The target is a cytochrome c domain-containing protein.

Target sequence: MSGFATLCGRLAGAGVLAGLLLSSGPAGADAVALGRQVFLEQAEPRCGACHTLADAGTTGQVGPVLDELKPDAGRVKAAVQNGIGVMPAFEDLTPEQVEAVSAYVAAVAGKAR

Starting minibinder sequence: DDEMLQQIENIYRLKKSALEDLVKETARRSPRKGRRLDESLREFERFYREFQREERRLRRRRGSRRGRRRLYRRMLAAIADHFGFF

Predicted complex (target, then binder):
């Protein structure tokens, strides 16, 4: 067992194949960061004006407290795309923005601290 | 039962006030979206007035406690639905 052989294996062959599979992971973190930006700044009305979400630091009380509701991404997406009651459909958001905010809310609701 | 009615009245005041503020804030950036929210506010107000009328009608009847309790539960569910609690 040699530290040199382990280092070479990581640089040469198996690392490349594993690297290709693993490089998908960073895209999820970028989507969550985009989703937070959509939540705070890009949606109109601002999501935080209506919703409390601890990770975003918002305290809106018109809509449900998202930390208590804990919606999955599909439920968030449906609400954003179609509206529900007072919550309007967000027709001005791109599909990328919709996916990002849906993933963000689902990932962070009820998980802050 | 009187606790449920008080809860409904408290929720109405809080949600109405919050929605009024949201309408003003949204209208500053998008008058069209502000008007859409204002329509939702007016719908909520109409719905609450209908609830009040039915509550008063039932309160005047003898033995209406079960009917009033059902009305209160339906109203709480409808408020939750209107404000997206799903």

Every structure here is predicted, and every binding outcome is inferred from those structures rather than measured.

Trial 1 makes two swaps in the binder, L19I in helix 1 and F85P in the terminal loop. The starting design, our first reference, cannot be placed reliably on the target, so neither old residue has contacts to read. The variant is predicted to bind worse. It has no reliable placement either, which leaves the drop unexplained, and both swaps are discarded.

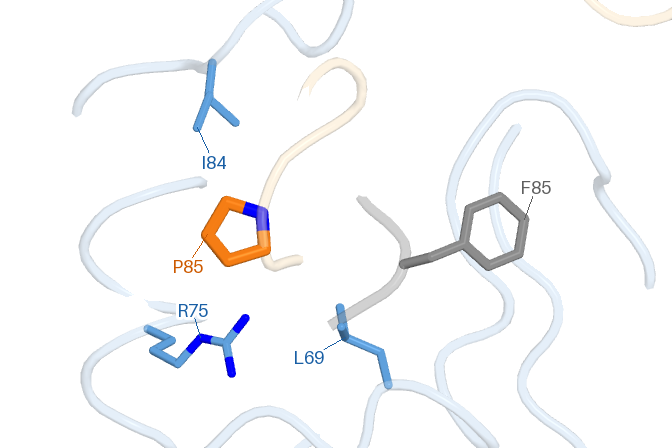
F85P near target L69, R75 and I84, with the old side chain gray, the new one orange and target residues blue. The close-ups each come from a single predicted structure, whose polar contacts are dashed; the description keeps to bonds found in a majority of the models.

Trial 2 tries A18L in helix 1, where the alanine's partners are likewise unknown. Computed binding is about the same. The larger side chain leaves the binder's position uncertain, and the reference stays.

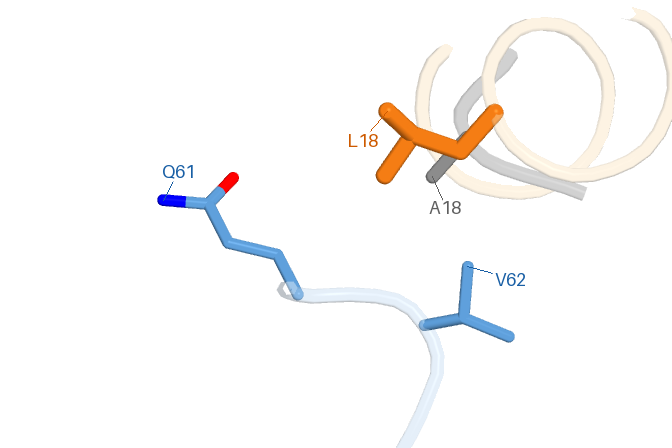
A18L with target Q61 and V62.

Trial 3 makes H82T in helix 3, again with no trustworthy contacts for the old residue. It scores level with the reference. The model still settles on no arrangement, and the histidine is retained.

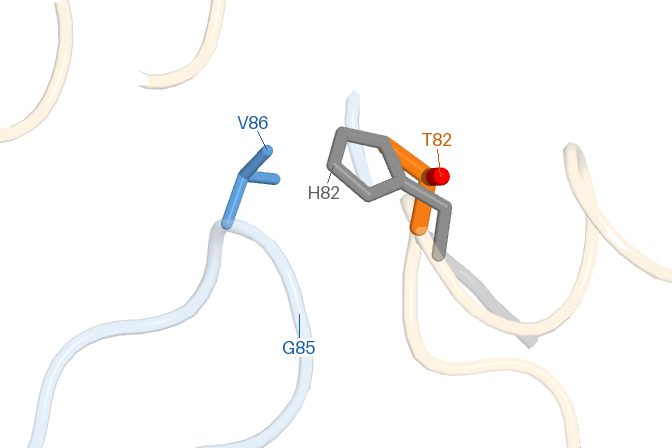
H82T beside target G85 and V86.

Trial 4 makes K33A in helix 2, trimming a lysine with no assignable partners. Predicted binding is far stronger, and this becomes the reference. The binder now has a well-defined position, with A33 against target E44. A lysine might seem the natural partner for a glutamate, but its long side chain may have obstructed a close approach that a methyl group allows.

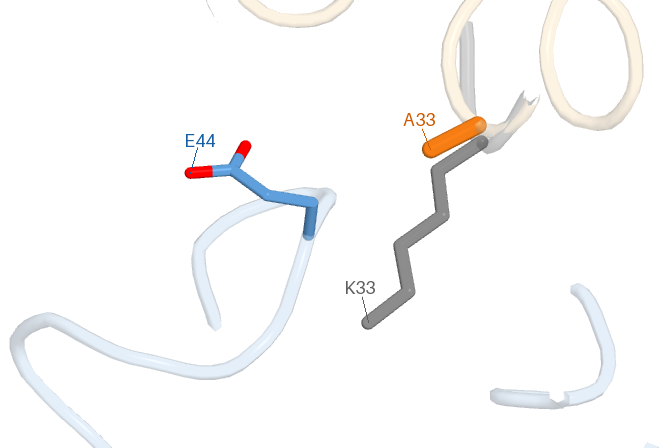
K33A next to target E44.

Trial 5 combines D81Q and F83R in helix 3. Binder D81 grazes target G85, while F83 rests on target V62 and V86. Computed binding hardly moves, and neither swap is kept. Q81 lies against target P64, R83 finds no lasting partner, and binder L19 reaches target V86. Hydrogen bonds from binder K15 to target Q61 and binder H82 to target V86 disappear. The new packing may offset these losses.

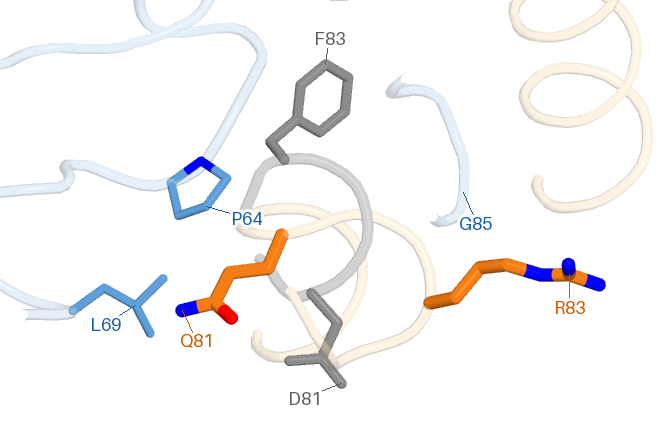
F83R and D81Q with target P64, L69 and G85.

Trial 6 makes R29H in helix 1. The arginine lies against target E44 and R46, forming a salt bridge with the first while sitting near the like charge of the second. The variant scores far below the reference and is dropped. It no longer docks reliably. Histidine is shorter and mostly uncharged, so the likely cause is loss of the salt bridge, which seems to outweigh any repulsion from target R46.

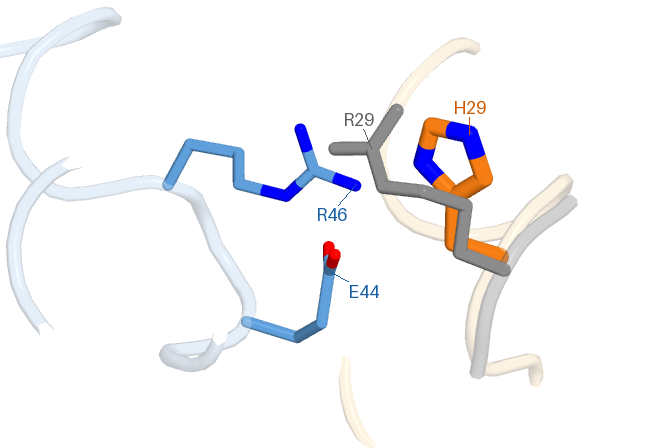
R29H beside target E44 and R46.

Trial 7 pairs L22A in helix 1 with H82L in helix 3. L22 presses on target A49, and the backbone of H82 hydrogen-bonds to that of target V86. Computed binding goes up, making this the reference. A22 lightly brushes target A49, C50 and V62, and L82 keeps the backbone bond. Binder A18 now meets target Q61 and V62, while binder R36 loses its salt bridge with target E91 and binder L37 leaves target P88. A smaller residue at 22 may let helix 1 settle closer, though neither swap can be credited alone.

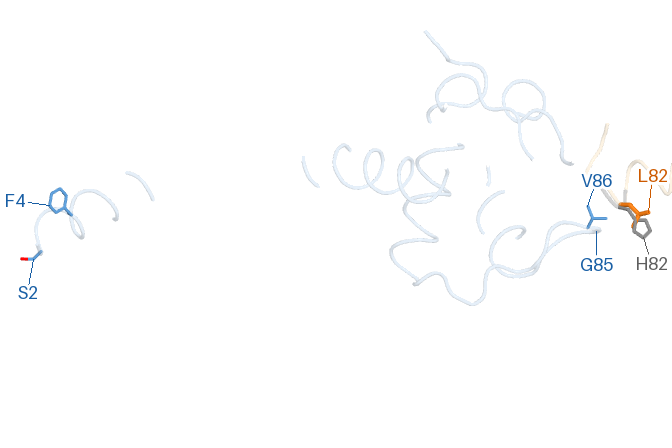
H82L with target S2, F4, G85 and V86.

Trial 8 makes L19Y in helix 1, where the leucine sits on target V62. The design is predicted to bind far worse, so leucine stays. Y19 touches both target V62 and V86, but binder T26 loses target E44. The bulky ring may lever the helix out of place, gaining a local contact at the expense of one farther along.

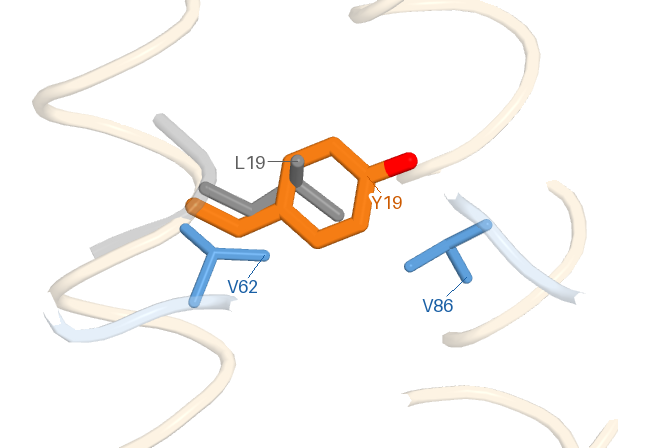
L19Y with target V62 and V86.

Trial 9 combines L37F in helix 2 with L82K in helix 3. L37 rests on target P45, and L82 makes the backbone bond to target V86. Predicted binding is much weaker, and the pair is rejected. K82 preserves that bond, F37 adds target P88, and binder L19 gains target V86, but binder A18 leaves target Q61 and V62. The larger ring may tilt the binder, or the new charge may be unwelcome.

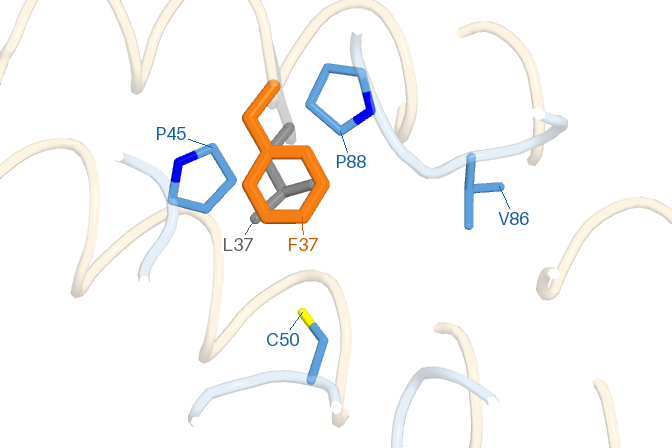
L37F among target P45, C50, V86 and P88.

Trial 10 changes neighbours in helix 1 with A18V and L19A. A18 fits against target Q61 and V62, and L19 shares that valine. Computed binding goes down sharply, and the reference stands. No dependable placement remains. Crowding at 18 and lost hydrophobic cover at 19 are both plausible, but there are no contacts to distinguish them.

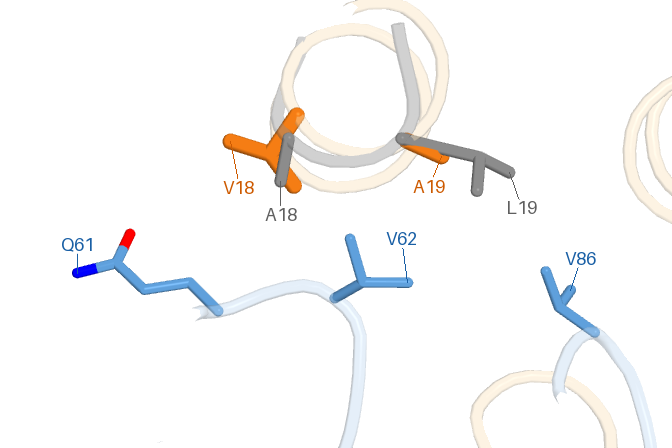
A18V and L19A near target Q61, V62 and V86.

Trial 11 makes R36K in helix 2, where the arginine only skims target P88 and A89. The variant scores about even with the reference and is not adopted. K36 just reaches target E91. Trading one marginal contact for another probably matters little at the edge of an interface.

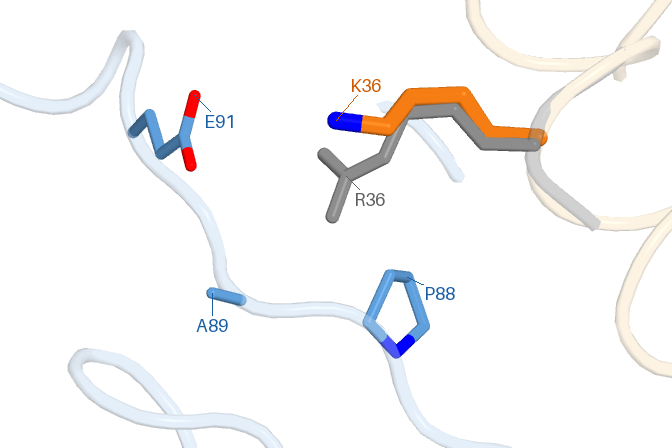
R36K with target P88, A89 and E91.

Trial 12 tries L37H, replacing the helix 2 leucine that lies on target P45. It scores far below the reference, so L37 remains. H37 touches target P45 and P88. Binder L19 gains target V86, binder F86 gains target P71, and binder R32 forms a salt bridge with target D92, yet binder A18 comes away from target Q61 and V62. Both rings tried at 37 accompany that loss, suggesting that they seat the binder less well than leucine despite the added contacts.

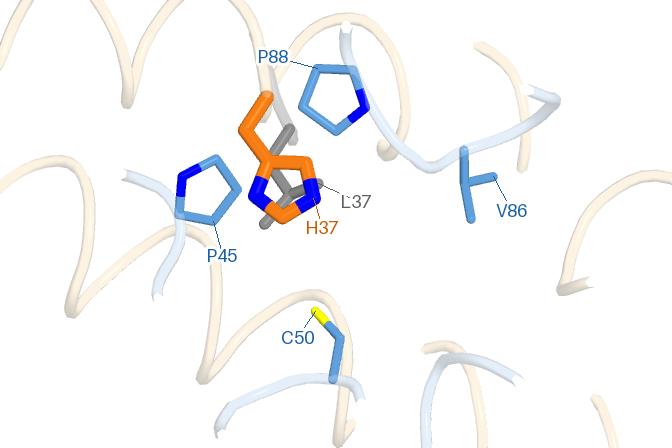
L37H among target P45, C50, V86 and P88.

Trial 13 makes R36Q, removing the charge from the residue that skims target P88 and A89. Predicted binding is essentially unchanged, as is the reference. Q36 has no persistent partner. Together with the lysine variant, this suggests that neither charge nor reach counts for much here.

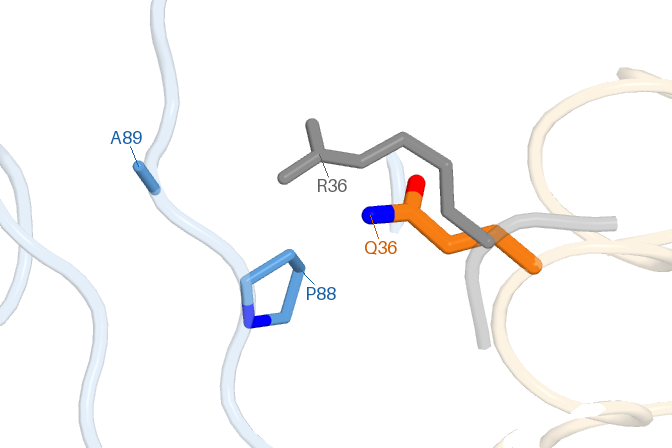
R36Q beside target P88 and A89.

Trial 14 makes F86Q at the tip of the binder's terminal loop, where the phenylalanine has no stable contact. The variant is predicted to bind better and becomes the reference. The backbone of Q86 now hydrogen-bonds to target R75. Since the bond uses the main chain, the benefit is probably indirect: a polar side chain, comfortable in water, may let the tail turn toward the arginine.

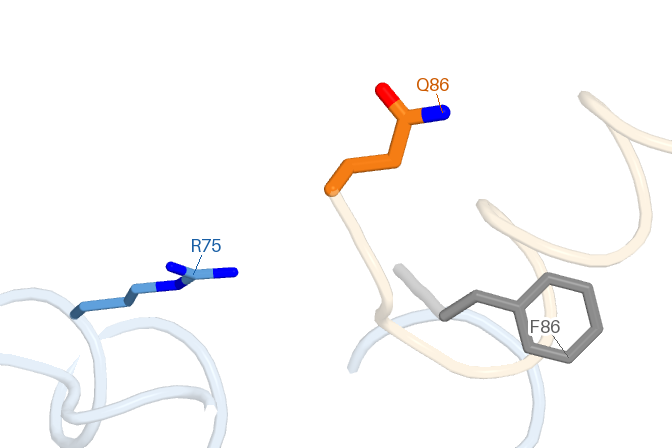
F86Q next to target R75.

Trial 15 pairs A22W with F83M. In the reference, A22 sits against target A49, and F83 covers target V62 and V86. Computed binding goes down steeply, and both swaps are discarded. W22 contacts target P45, A49 and C50 and hydrogen-bonds to the backbone of target R46, while M83 holds only target V86. Binder L37 gains target P88, but binder A18 loses target Q61 and V62, and binder T26 loses target E44. Tryptophan may wedge helix 1 away, although the methionine could share the blame.

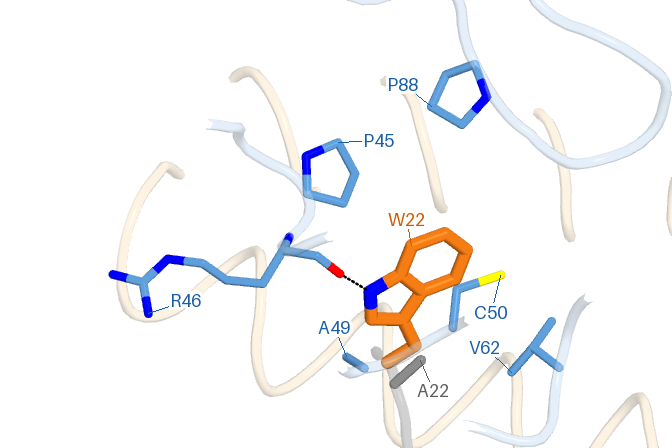
A22W among target P45, R46, A49, C50, V62 and P88.

Trial 16 combines A22V in helix 1 with S40K in helix 2. The old residues touch target A49 and V86, respectively. Predicted binding holds about steady, and the reference is retained. V22 adds target C50, and K40 keeps target V86 while hydrogen-bonding to the backbone of target G85. Meanwhile, binder A18 leaves target Q61 and V62, and binder L19 moves from target V62 to V86. The gains and losses may roughly cancel.

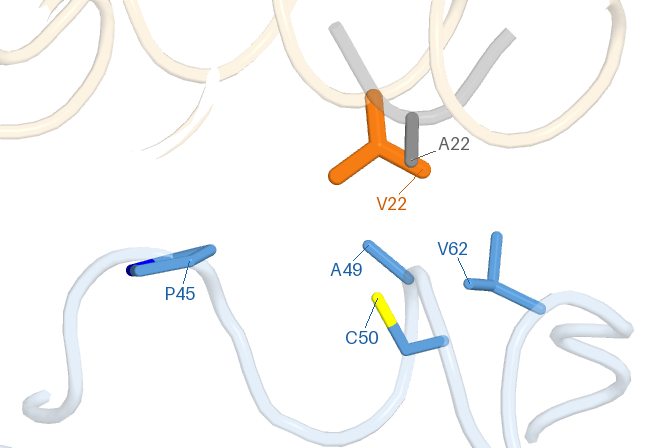
A22V with target P45, A49, C50 and V62.

Trial 17 makes F83E, replacing the helix 3 ring that covers target V62 and V86. Predicted binding is weaker, so F83 stays. The binder shifts, with E83 lying against target P64 and I84 and forming a salt bridge with target R75. Binder K15, L19 and R36 gain target V62, V86 and E91, respectively, but binder A18 loses target Q61 and V62, and binder L82 loses target G85. The new charge pairing apparently does not repay the disturbed packing.

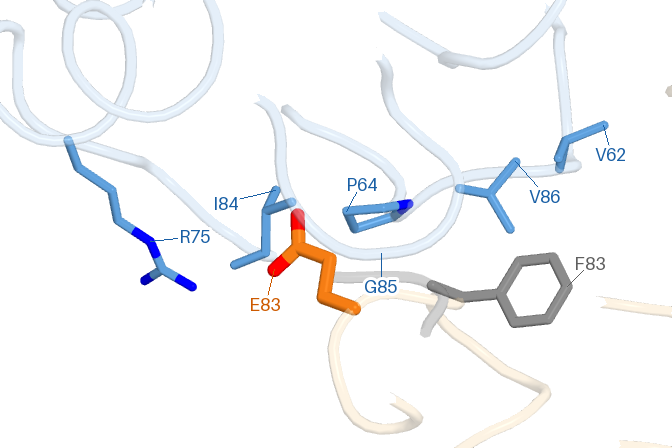
F83E with target V62, P64, R75, I84, G85 and V86.

Trial 18 pairs A77D in helix 3 with F85L in the terminal loop. A77 has no regular partner, and F85 lies on target G63 and P64. The variant scores above the reference and replaces it. D77 also stays clear of the target, and L85 keeps only target P64. The contacts do not explain the gain, and either swap could be responsible.

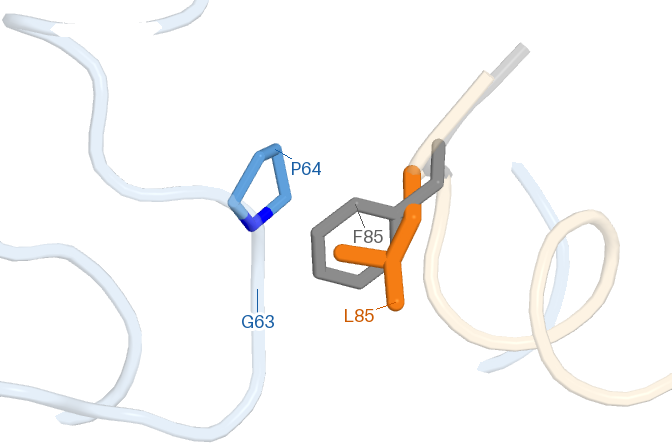
F85L beside target G63 and P64.

Trial 19 makes L19A and E25Q in helix 1. L19 rests on target V62, while E25 only grazes target A49. Computed binding goes down, and neither swap is kept. Q25 retains the glancing contact, but A19 now scarcely reaches the valine. Lost hydrophobic packing is the likelier cause, though removing the charge at 25 may contribute.

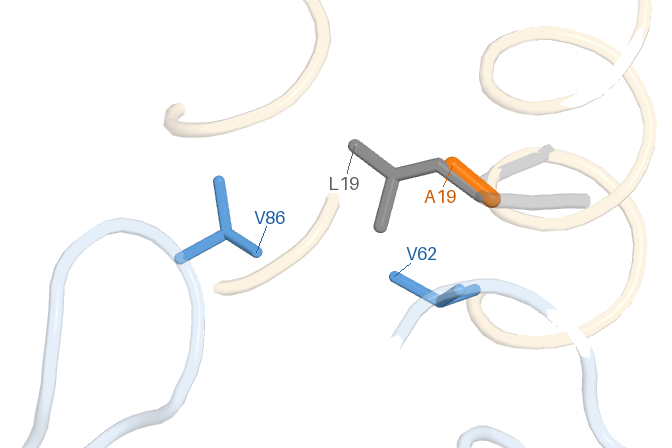
L19A near target V62 and V86.

The best design overall comes from trial 18. It carries L22A, K33A, A77D, H82L, F85L and F86Q, and is predicted to bind far better than the start, with a confidently modelled interface.

Final sequence: DDEMLQQIENIYRLKKSALEDAVKETARRSPRAGRRLDESLREFERFYREFQREERRLRRRRGSRRGRRRLYRRMLDAIADLFGLQ

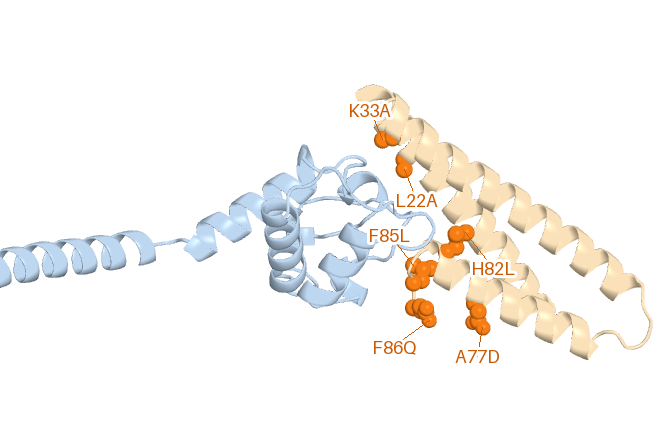
The whole final complex, with the target pale blue, the binder pale orange and side chains that differ from the start as orange spheres.

The predictions favor a binder whose first helix lies close along the target. At target Q61 and V62, that means a small A18 and a medium-sized hydrophobic L19, with binder K15 hydrogen-bonding to the target backbone. Position 22 faces target A49 and suits alanine, with valine tolerated alongside S40K. Around target E44, where binder T26 and S30 also sit, the predictions favor the long, positive R29 for its salt bridge, and alanine over lysine at 33.

Elsewhere on the binder, they favor leucine at 37 against target P45, and phenylalanine over glutamate at 83 against target V62 and V86, although arginine there is tolerated together with D81Q. Binder S40 and L82 also meet target V86, the latter through a backbone bond that several side chains support. In the tail, L85 covers target P64, and a polar Q86 offers its backbone to target R75. Position 36 accepts arginine, lysine or glutamine.

The swaps to avoid are histidine at 29 or 37 and tyrosine at 19. Paired swaps also caution against alanine at 19, tryptophan at 22 and phenylalanine at 37. The rings tried at 19, 22 and 37 all add local contacts while helix 1 loses others, so the predictions favor side chains that preserve the fit of the whole helix.